An aspartate lay on a strand of the target, a bacterial DUF370 domain-containing protein, with its negative charge close to a pair of nonpolar leucines. The site around it, which also took in a helix and neighbouring loops, was where a series of nanobody variants was compared. Every structure here was computed, and every statement about binding was inferred from those models rather than measured.

Target sequence: MYLHLGNNYVIKNSEIIGIFDIRNKRTNLYRLFLKPQLGTSKVLDLTDAYPPASCIVTSDKIILSGISSKTLMNR

Starting nanobody, numbered sequentially rather than by an antibody scheme: QLQLVESGGGLVQAGGSLRLSCTASGSTYKMGWFRQGPGKEREFVAVILSFDGKIYYVDSVKGRFTISRDNAKNTLYLQMNSLKSEDTAVYYCAALSVDDLPEYYWGKGTRVTVSS

Co-folded model of the target and the binder:
Amino acid sequence: MYLHLGNNYVIKNSEIIGIFDIRNKRTNLYRLFLKPQLGTSKVLDLTDAYPPASCIVTSDKIILSGISSKTLMNR
Amino acid sequence: QLQLVESGGGLVQAGGSLRLSCTASGSTYKMGWFRQGPGKEREFVAVILSFDGKIYYVDSVKGRFTISRDNAKNTLYLQMNSLKSEDTAVYYCAALSVDDLPEYYWGKGTRVTVSS
Repeated sequence: MYLHLGNNYVIKNSEIIGIFDIRNKRTNLYRLFLKPQLGTSKVLDLTDAYPPASCIVTSDKIILSGISSKTLMNR
Repeated sequence: QLQLVESGGGLVQAGGSLRLSCTASGSTYKMGWFRQGPGKEREFVAVILSFDGKIYYVDSVKGRFTISRDNAKNTLYLQMNSLKSEDTAVYYCAALSVDDLPEYYWGKGTRVTVSS
């Protein structure tokens, strides 16, 4: 089964470690995990004109999506 | 908080060119231009990611507008060529801060008027 992440990007559900809401910048995920890695090759940004709403963590990539984590998890 | 200062708007004849500038007061993750025409909602024009330089345009400006960034001056540009009356709008600089990623900061806007 595949999950659409926006920008015509799809990923196998089996490759996903987690889908996280990043709109709360006070979280340890945002502050300690995501923010230090912005601007590195690990981050794949699929948000186009939108602000990032979620991040999708795989073994080798952090994927930023303009689609909320709630919406992605209900797909 | 991130501050954005735009310049370069003005009156230009159809077919002409303008260059908009926007200087940011701090580090950005993404910068871009949005515009609001008379009686219209604010719409996306172009964005550039600060770290890898990936660029996205709305279809109506592709081939006519060029977004670019001078990283040393923390300044965003929009080169607008082959201007049409439909490009008349207030143009807003927008940016996502690395410290506040989920929310655009906005400039005050600069007015572009394209006369026929």

In the starting model, the binder's first loop, CDR1, placed Tyr29 against that aspartate, Asp45, and Lys30 beside the target loop that began at Thr47. Framework residues Phe44 and Val47 rested on target Ala49. CDR2 reached target Leu38, Gly39 and Asp45, while CDR3 spanned the helix bearing Tyr30 and Lys35 and the loops bearing Lys25 and Pro51. Each round made one replacement in the parent, meaning the best design up to that point.

## Round 1: D99S

D99S, in CDR3, was predicted to diminish binding. Binder Asp99 had formed a salt bridge with Lys35 on the target helix, a pairing that neutral serine could not reproduce. The variant could not be placed reliably, so the missing charge was only a likely explanation. The parent was kept.

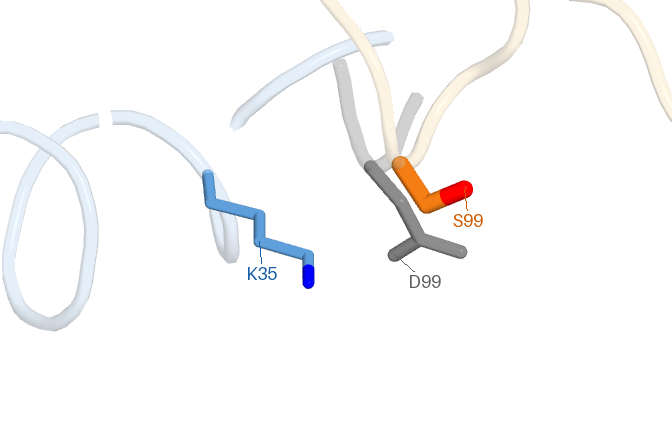
D99S beside target Lys35, with the old side chain in gray, the new one in orange and the target's residues in blue. Only one of the repeated predictions is pictured each time, with dashes for its possible hydrogen bonds; a bond that most other predictions lack is treated as absent in the text.

## Round 2: K30G

With K30G, in CDR1, predicted affinity fell sharply. Binder Lys30 had hydrogen-bonded to target Thr47 and to the backbone of Asp48 and Tyr50. Glycine had no side chain to offer that loop, and no trustworthy pose emerged. The lysine, apparently an anchor, stayed.

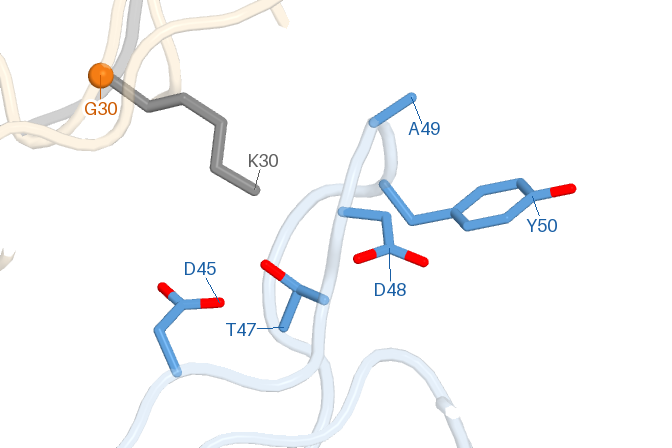
K30G laid onto the parent's pose, with target Asp45, Thr47, Asp48, Ala49 and Tyr50.

## Round 3: L49G

The CDR2 replacement L49G came out ahead in the prediction. Binder Leu49 had pressed against target Asp45, whereas glycine made no lasting contact. Meanwhile binder Lys30 gained a salt bridge with Asp45 and gave up its bond to the Tyr50 backbone. Clearing a greasy group from beside the carboxylate probably let a more suitable partner reach it. L49G was carried forward.

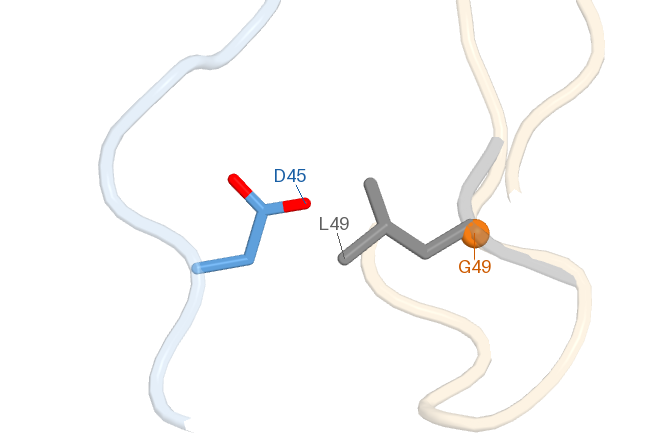
L49G next to target Asp45.

## Round 4: S97R

S97R left predicted affinity about the same. Serine and arginine alike only grazed target Tyr30 from this CDR3 position, so the added charge found no partner. Neighbouring binder Val98 picked up a contact with target Lys35, without evident benefit, and the parent kept Ser97.

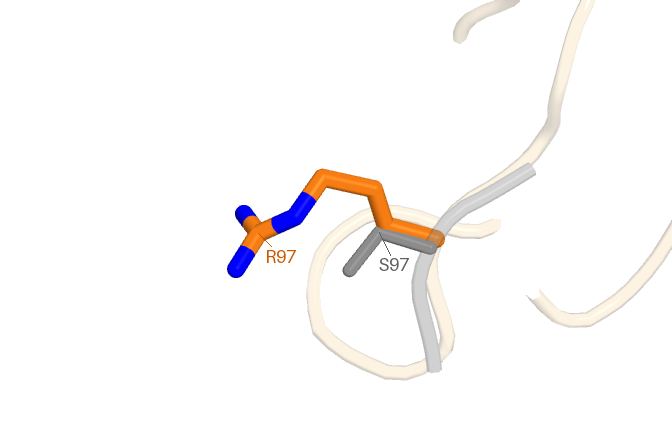
S97R, with no target residue near enough to be drawn.

## Round 5: E103R

E103R, a charge reversal in CDR3, was predicted to boost binding. Both the glutamate and the arginine merely brushed target Pro51, so direct contacts did not explain the gain. A longer-range electrostatic effect was possible, given the target's Asp45 and Asp48. The new parent carried L49G/E103R.

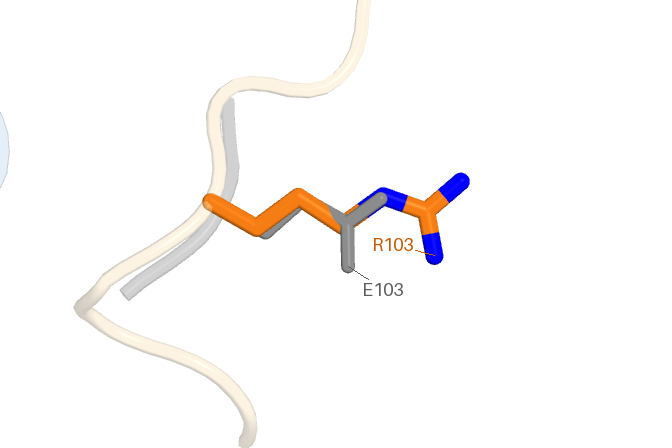
E103R, with no target residue within drawing range.

## Round 6: L96I

L96I, early in CDR3, brought a predicted loss. Either isomer lay against target Pro51, but contacts shifted elsewhere. Binder Lys30 traded a backbone bond at target Thr47 for one at Tyr50, Val98 left target Leu38, and Asp100 lost its backbone hydrogen bond to target Tyr30. Binder Asp52 also came near the like-charged Asp45. Branching closer to the main chain may have altered how the loop sat, and Leu96 was retained.

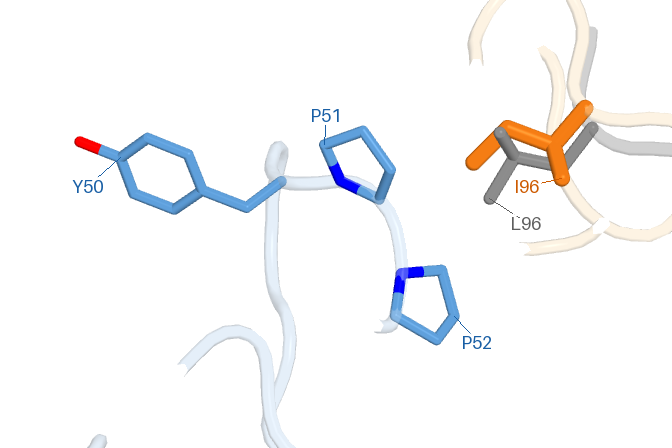
L96I with target Tyr50, Pro51 and Pro52.

## Round 7: V98F

V98F came out behind in the prediction. Like valine, phenylalanine at this CDR3 position touched target Leu38 and hydrogen-bonded through its backbone to Tyr30. However, binder Lys30 lost its bond to the target Asp48 backbone, Asp100 its bond to Tyr30, and Leu101 its contact with Ile22. The larger ring seemed to fit only at the expense of other residues, so valine remained.

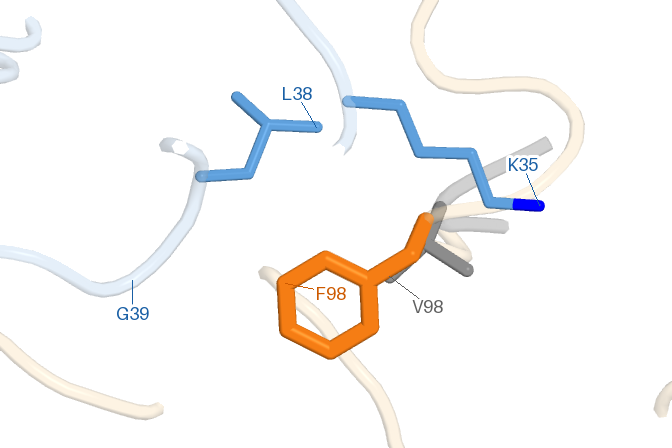
V98F facing target Lys35, Leu38 and Gly39.

## Round 8: Y104F

Predicted affinity fell with Y104F, near the end of CDR3. Binder Tyr104 had rested on target Ala49 and Pro51 and hydrogen-bonded to the Ala49 backbone. Phenylalanine kept only the Pro51 contact. Since the two differed by just a hydroxyl, that group probably both supplied the bond and positioned the ring. The parent stood.

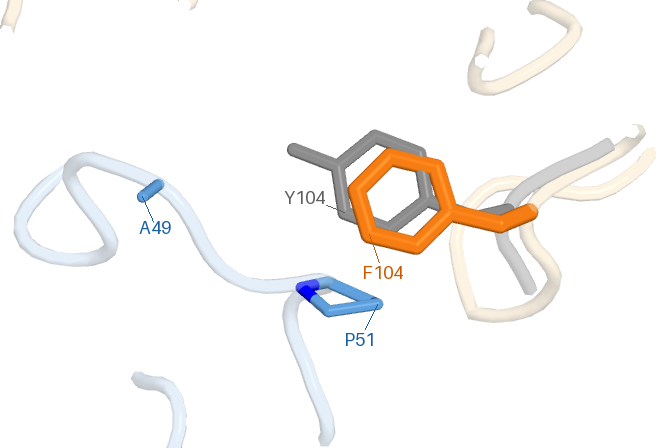
Y104F against target Ala49 and Pro51.

## Round 9: F51Y

F51Y, in CDR2, was predicted to impair binding. Both rings covered target Leu38 and Gly39, and the only contact lost lay elsewhere, between binder Leu101 and target Ile22. The new hydroxyl gained no hydrogen bond and may have been poorly suited to this nonpolar patch, although the contacts left the cause uncertain. Phe51 was kept.

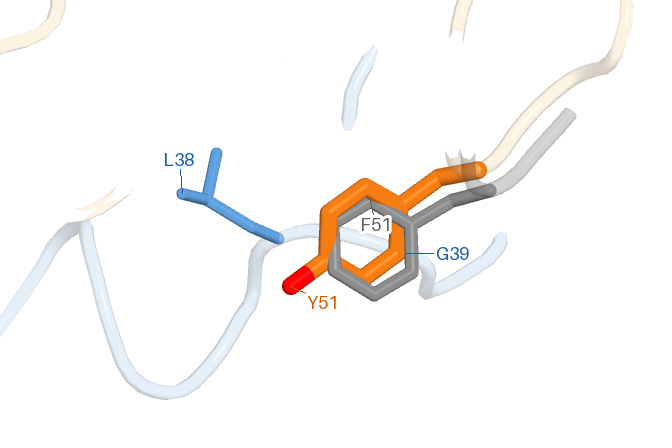
F51Y over target Leu38 and Gly39.

## Round 10: Y56N

Y56N, just past CDR2, finished level with the parent in the prediction. Asparagine leaned on target Asp48 as the binder's tyrosine had, which suggested that this contact did not require an aromatic ring. The replacement was not adopted.

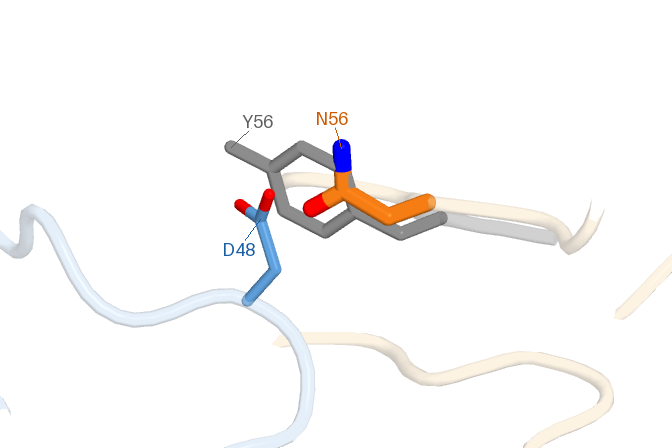
Y56N beside target Asp48.

## Round 11: Y29V

Y29V, in CDR1, produced a large predicted loss. Binder Tyr29 had nestled against target Leu38, Asp45 and Leu64 while hydrogen-bonding to the aspartate, matching both the nonpolar and polar parts of the patch. Valine presumably lacked the reach as well as the hydroxyl, though its pose was too uncertain to interpret. The variant was dropped.

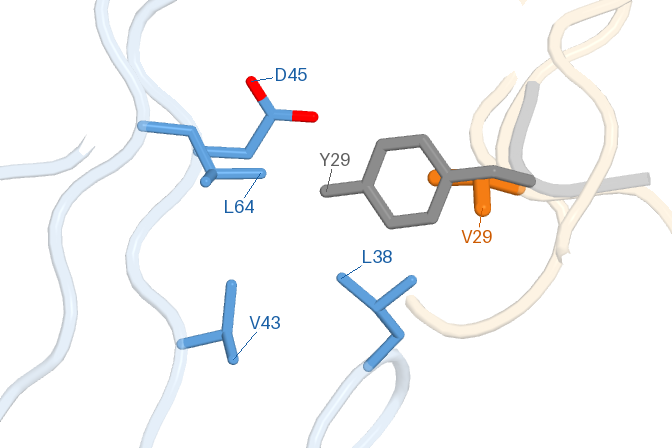
Y29V among target Leu38, Val43, Asp45 and Leu64.

## Round 12: Y29R

Y29R was predicted to diminish binding greatly. In principle arginine could have paired with target Asp45, but the model gave no dependable placement. Taken with the valine result, this suggested that neither hydrophobicity nor a polar tip sufficed alone. Tyr29, which offered a ring to the leucines and a donor to the aspartate, stayed in the parent.

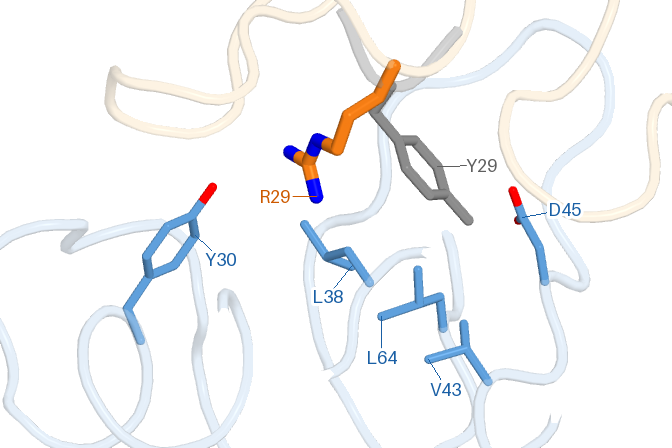
Y29R laid onto the parent's pose, with target Tyr30, Leu38, Val43, Asp45 and Leu64.

## Round 13: Y104V

Y104V came out far behind in the prediction. Valine lost the tyrosine's hold on target Ala49 and scarcely reached Pro51. Binder Asp100 and Leu101 also lost their backbone bonds to target Tyr30, Lys30 lost its bond to the Thr47 backbone, and binder Asp52 approached Asp45. Shrinking this side chain appeared to unsettle much of CDR3, and the parent was unchanged.

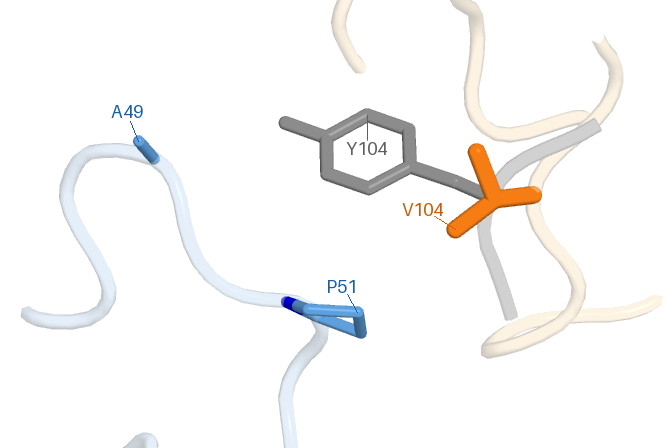
Y104V with target Ala49 and Pro51.

## Round 14: L101K

L101K, in CDR3, made little difference to predicted affinity. Binder Leu101 had contacted target Ile22, Tyr30, Leu38 and Pro52, with a backbone bond to Tyr30, whereas lysine only skimmed Lys25. Among other shifts, binder Tyr29 exchanged target Leu64 for Pro52, and binder Lys54 bonded to the Asp45 backbone. The new contacts may have offset the losses, a reminder that a well-packed residue need not be indispensable. Leucine was retained.

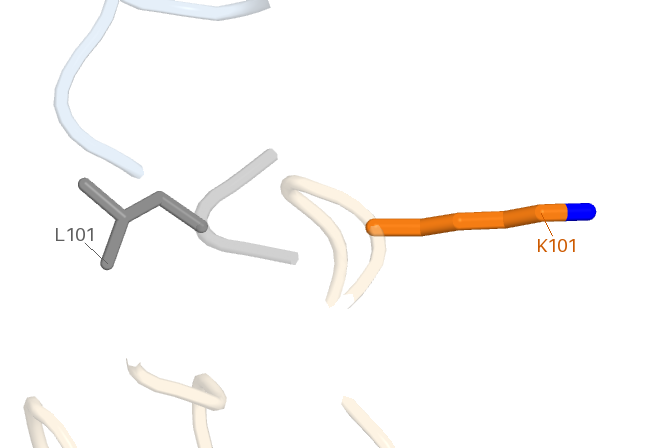
L101K with the parent laid onto the new pose and no target residue close enough to be drawn.

## Round 15: Y104L

Predicted affinity fell steeply with Y104L. Leucine held none of the tyrosine's contacts with target Ala49 and Pro51, and binder Leu101 parted from target Ile22. Both aliphatic replacements had now fared worse than phenylalanine, implying that a flat ring against the proline mattered in addition to the hydroxyl. Tyr104 remained.

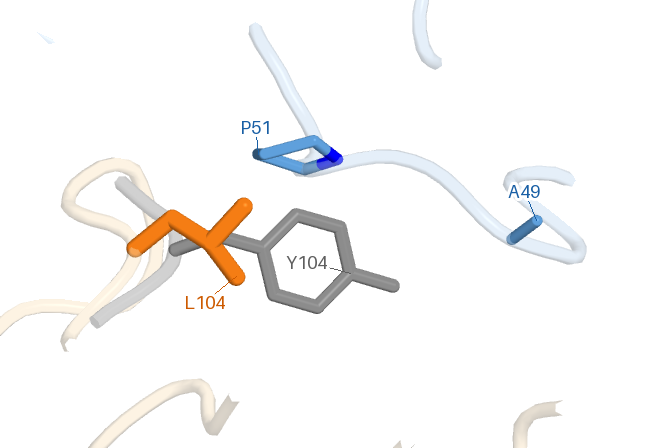
Y104L near target Ala49 and Pro51.

## Round 16: P102S

With P102S, in CDR3, predicted affinity rose. Binder Pro102 had touched target Ile22 and Arg23, and serine kept only Arg23. Binder Lys30 lost its bond to the Thr47 backbone, Val98 and Leu101 lost contact with Leu38 and Ile22 respectively, and Asp52 moved near target Asp45. These changes did not account for the gain, though removing the rigid proline may have relaxed the loop. P102S joined the parent.

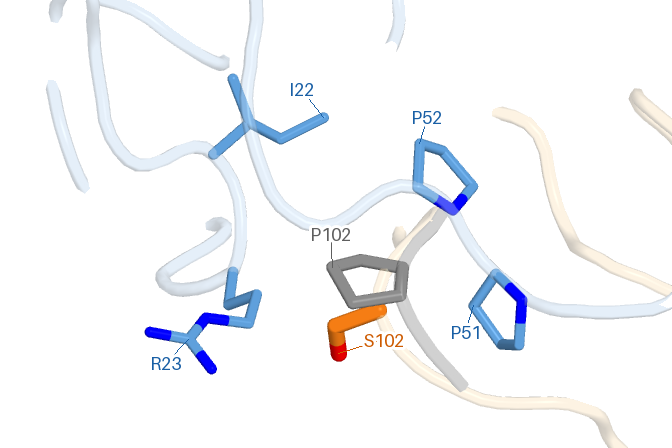
P102S with target Ile22, Arg23, Pro51 and Pro52.

## Round 17: D100E

D100E was essentially neutral in the prediction. Glutamate preserved this CDR3 residue's packing and salt bridge with target Lys25, along with its backbone bond to Tyr30. The flexible lysine could apparently accommodate either length of acid. The parent kept Asp100.

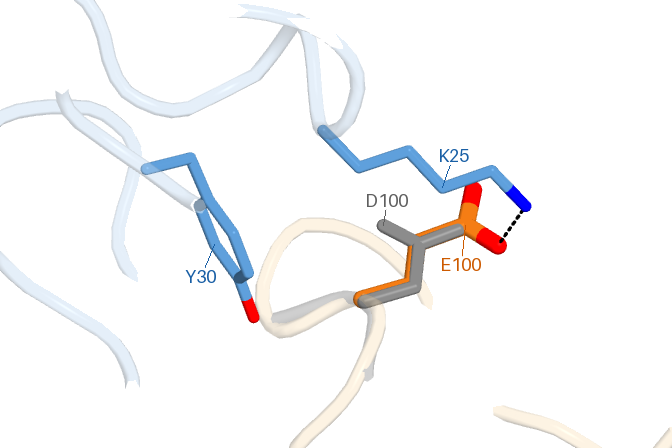
D100E beside target Lys25 and Tyr30.

## Round 18: R103Y

R103Y led to a predicted loss. Binder Arg103 had made only glancing contact with target Pro51, and tyrosine made none that persisted. Arginine had thus outranked both an acidic and a neutral residue, consistent with a benefit from positive charge, although no contact demonstrated one. Arg103 stayed.

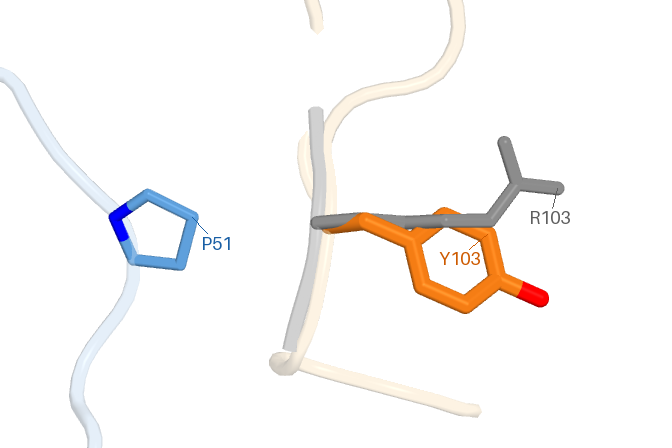
R103Y near target Pro51.

## The resulting design

The best design overall carried L49G/P102S/E103R. It came out far ahead of the start in the prediction, and its interface was modelled with moderate confidence.

Final sequence: QLQLVESGGGLVQAGGSLRLSCTASGSTYKMGWFRQGPGKEREFVAVIGSFDGKIYYVDSVKGRFTISRDNAKNTLYLQMNSLKSEDTAVYYCAALSVDDLSRYYWGKGTRVTVSS

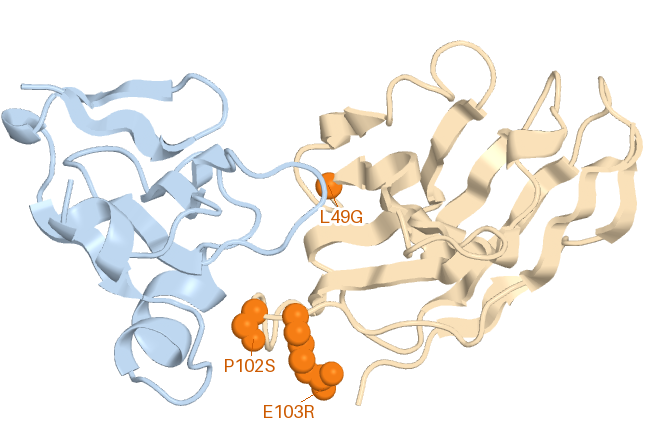
The whole final complex, with the target in pale blue, the binder in pale orange and the replacements L49G/P102S/E103R as orange spheres.

## What the predictions favored

Binder positions 29, 30 and 104 appeared to carry the interface. The predictions favored tyrosine at 29, to span target Leu38, Leu64 and Asp45, and lysine at 30, to engage Asp45 and the loop after it. At 104 they favored tyrosine again, for packing against target Pro51 and bonding to the Ala49 backbone.

In support, they preferred Phe51 over target Leu38, Leu96 on Pro51, a compact Val98 and an acid at 99 opposite Lys35. Either acid served at 100, and positions 56, 97 and 101 tolerated the one replacement each received. Glycine at 49, serine at 102 and arginine at 103 brought predicted gains despite little direct contact.

The changes to avoid, by these predictions, were above all removing the ring at 29 or 104 or the side chain at 30. Smaller penalties came from crowding target Asp45 with leucine at 49, branching early at 96, adding bulk at 98, adding a hydroxyl at 51 or taking one away at 104.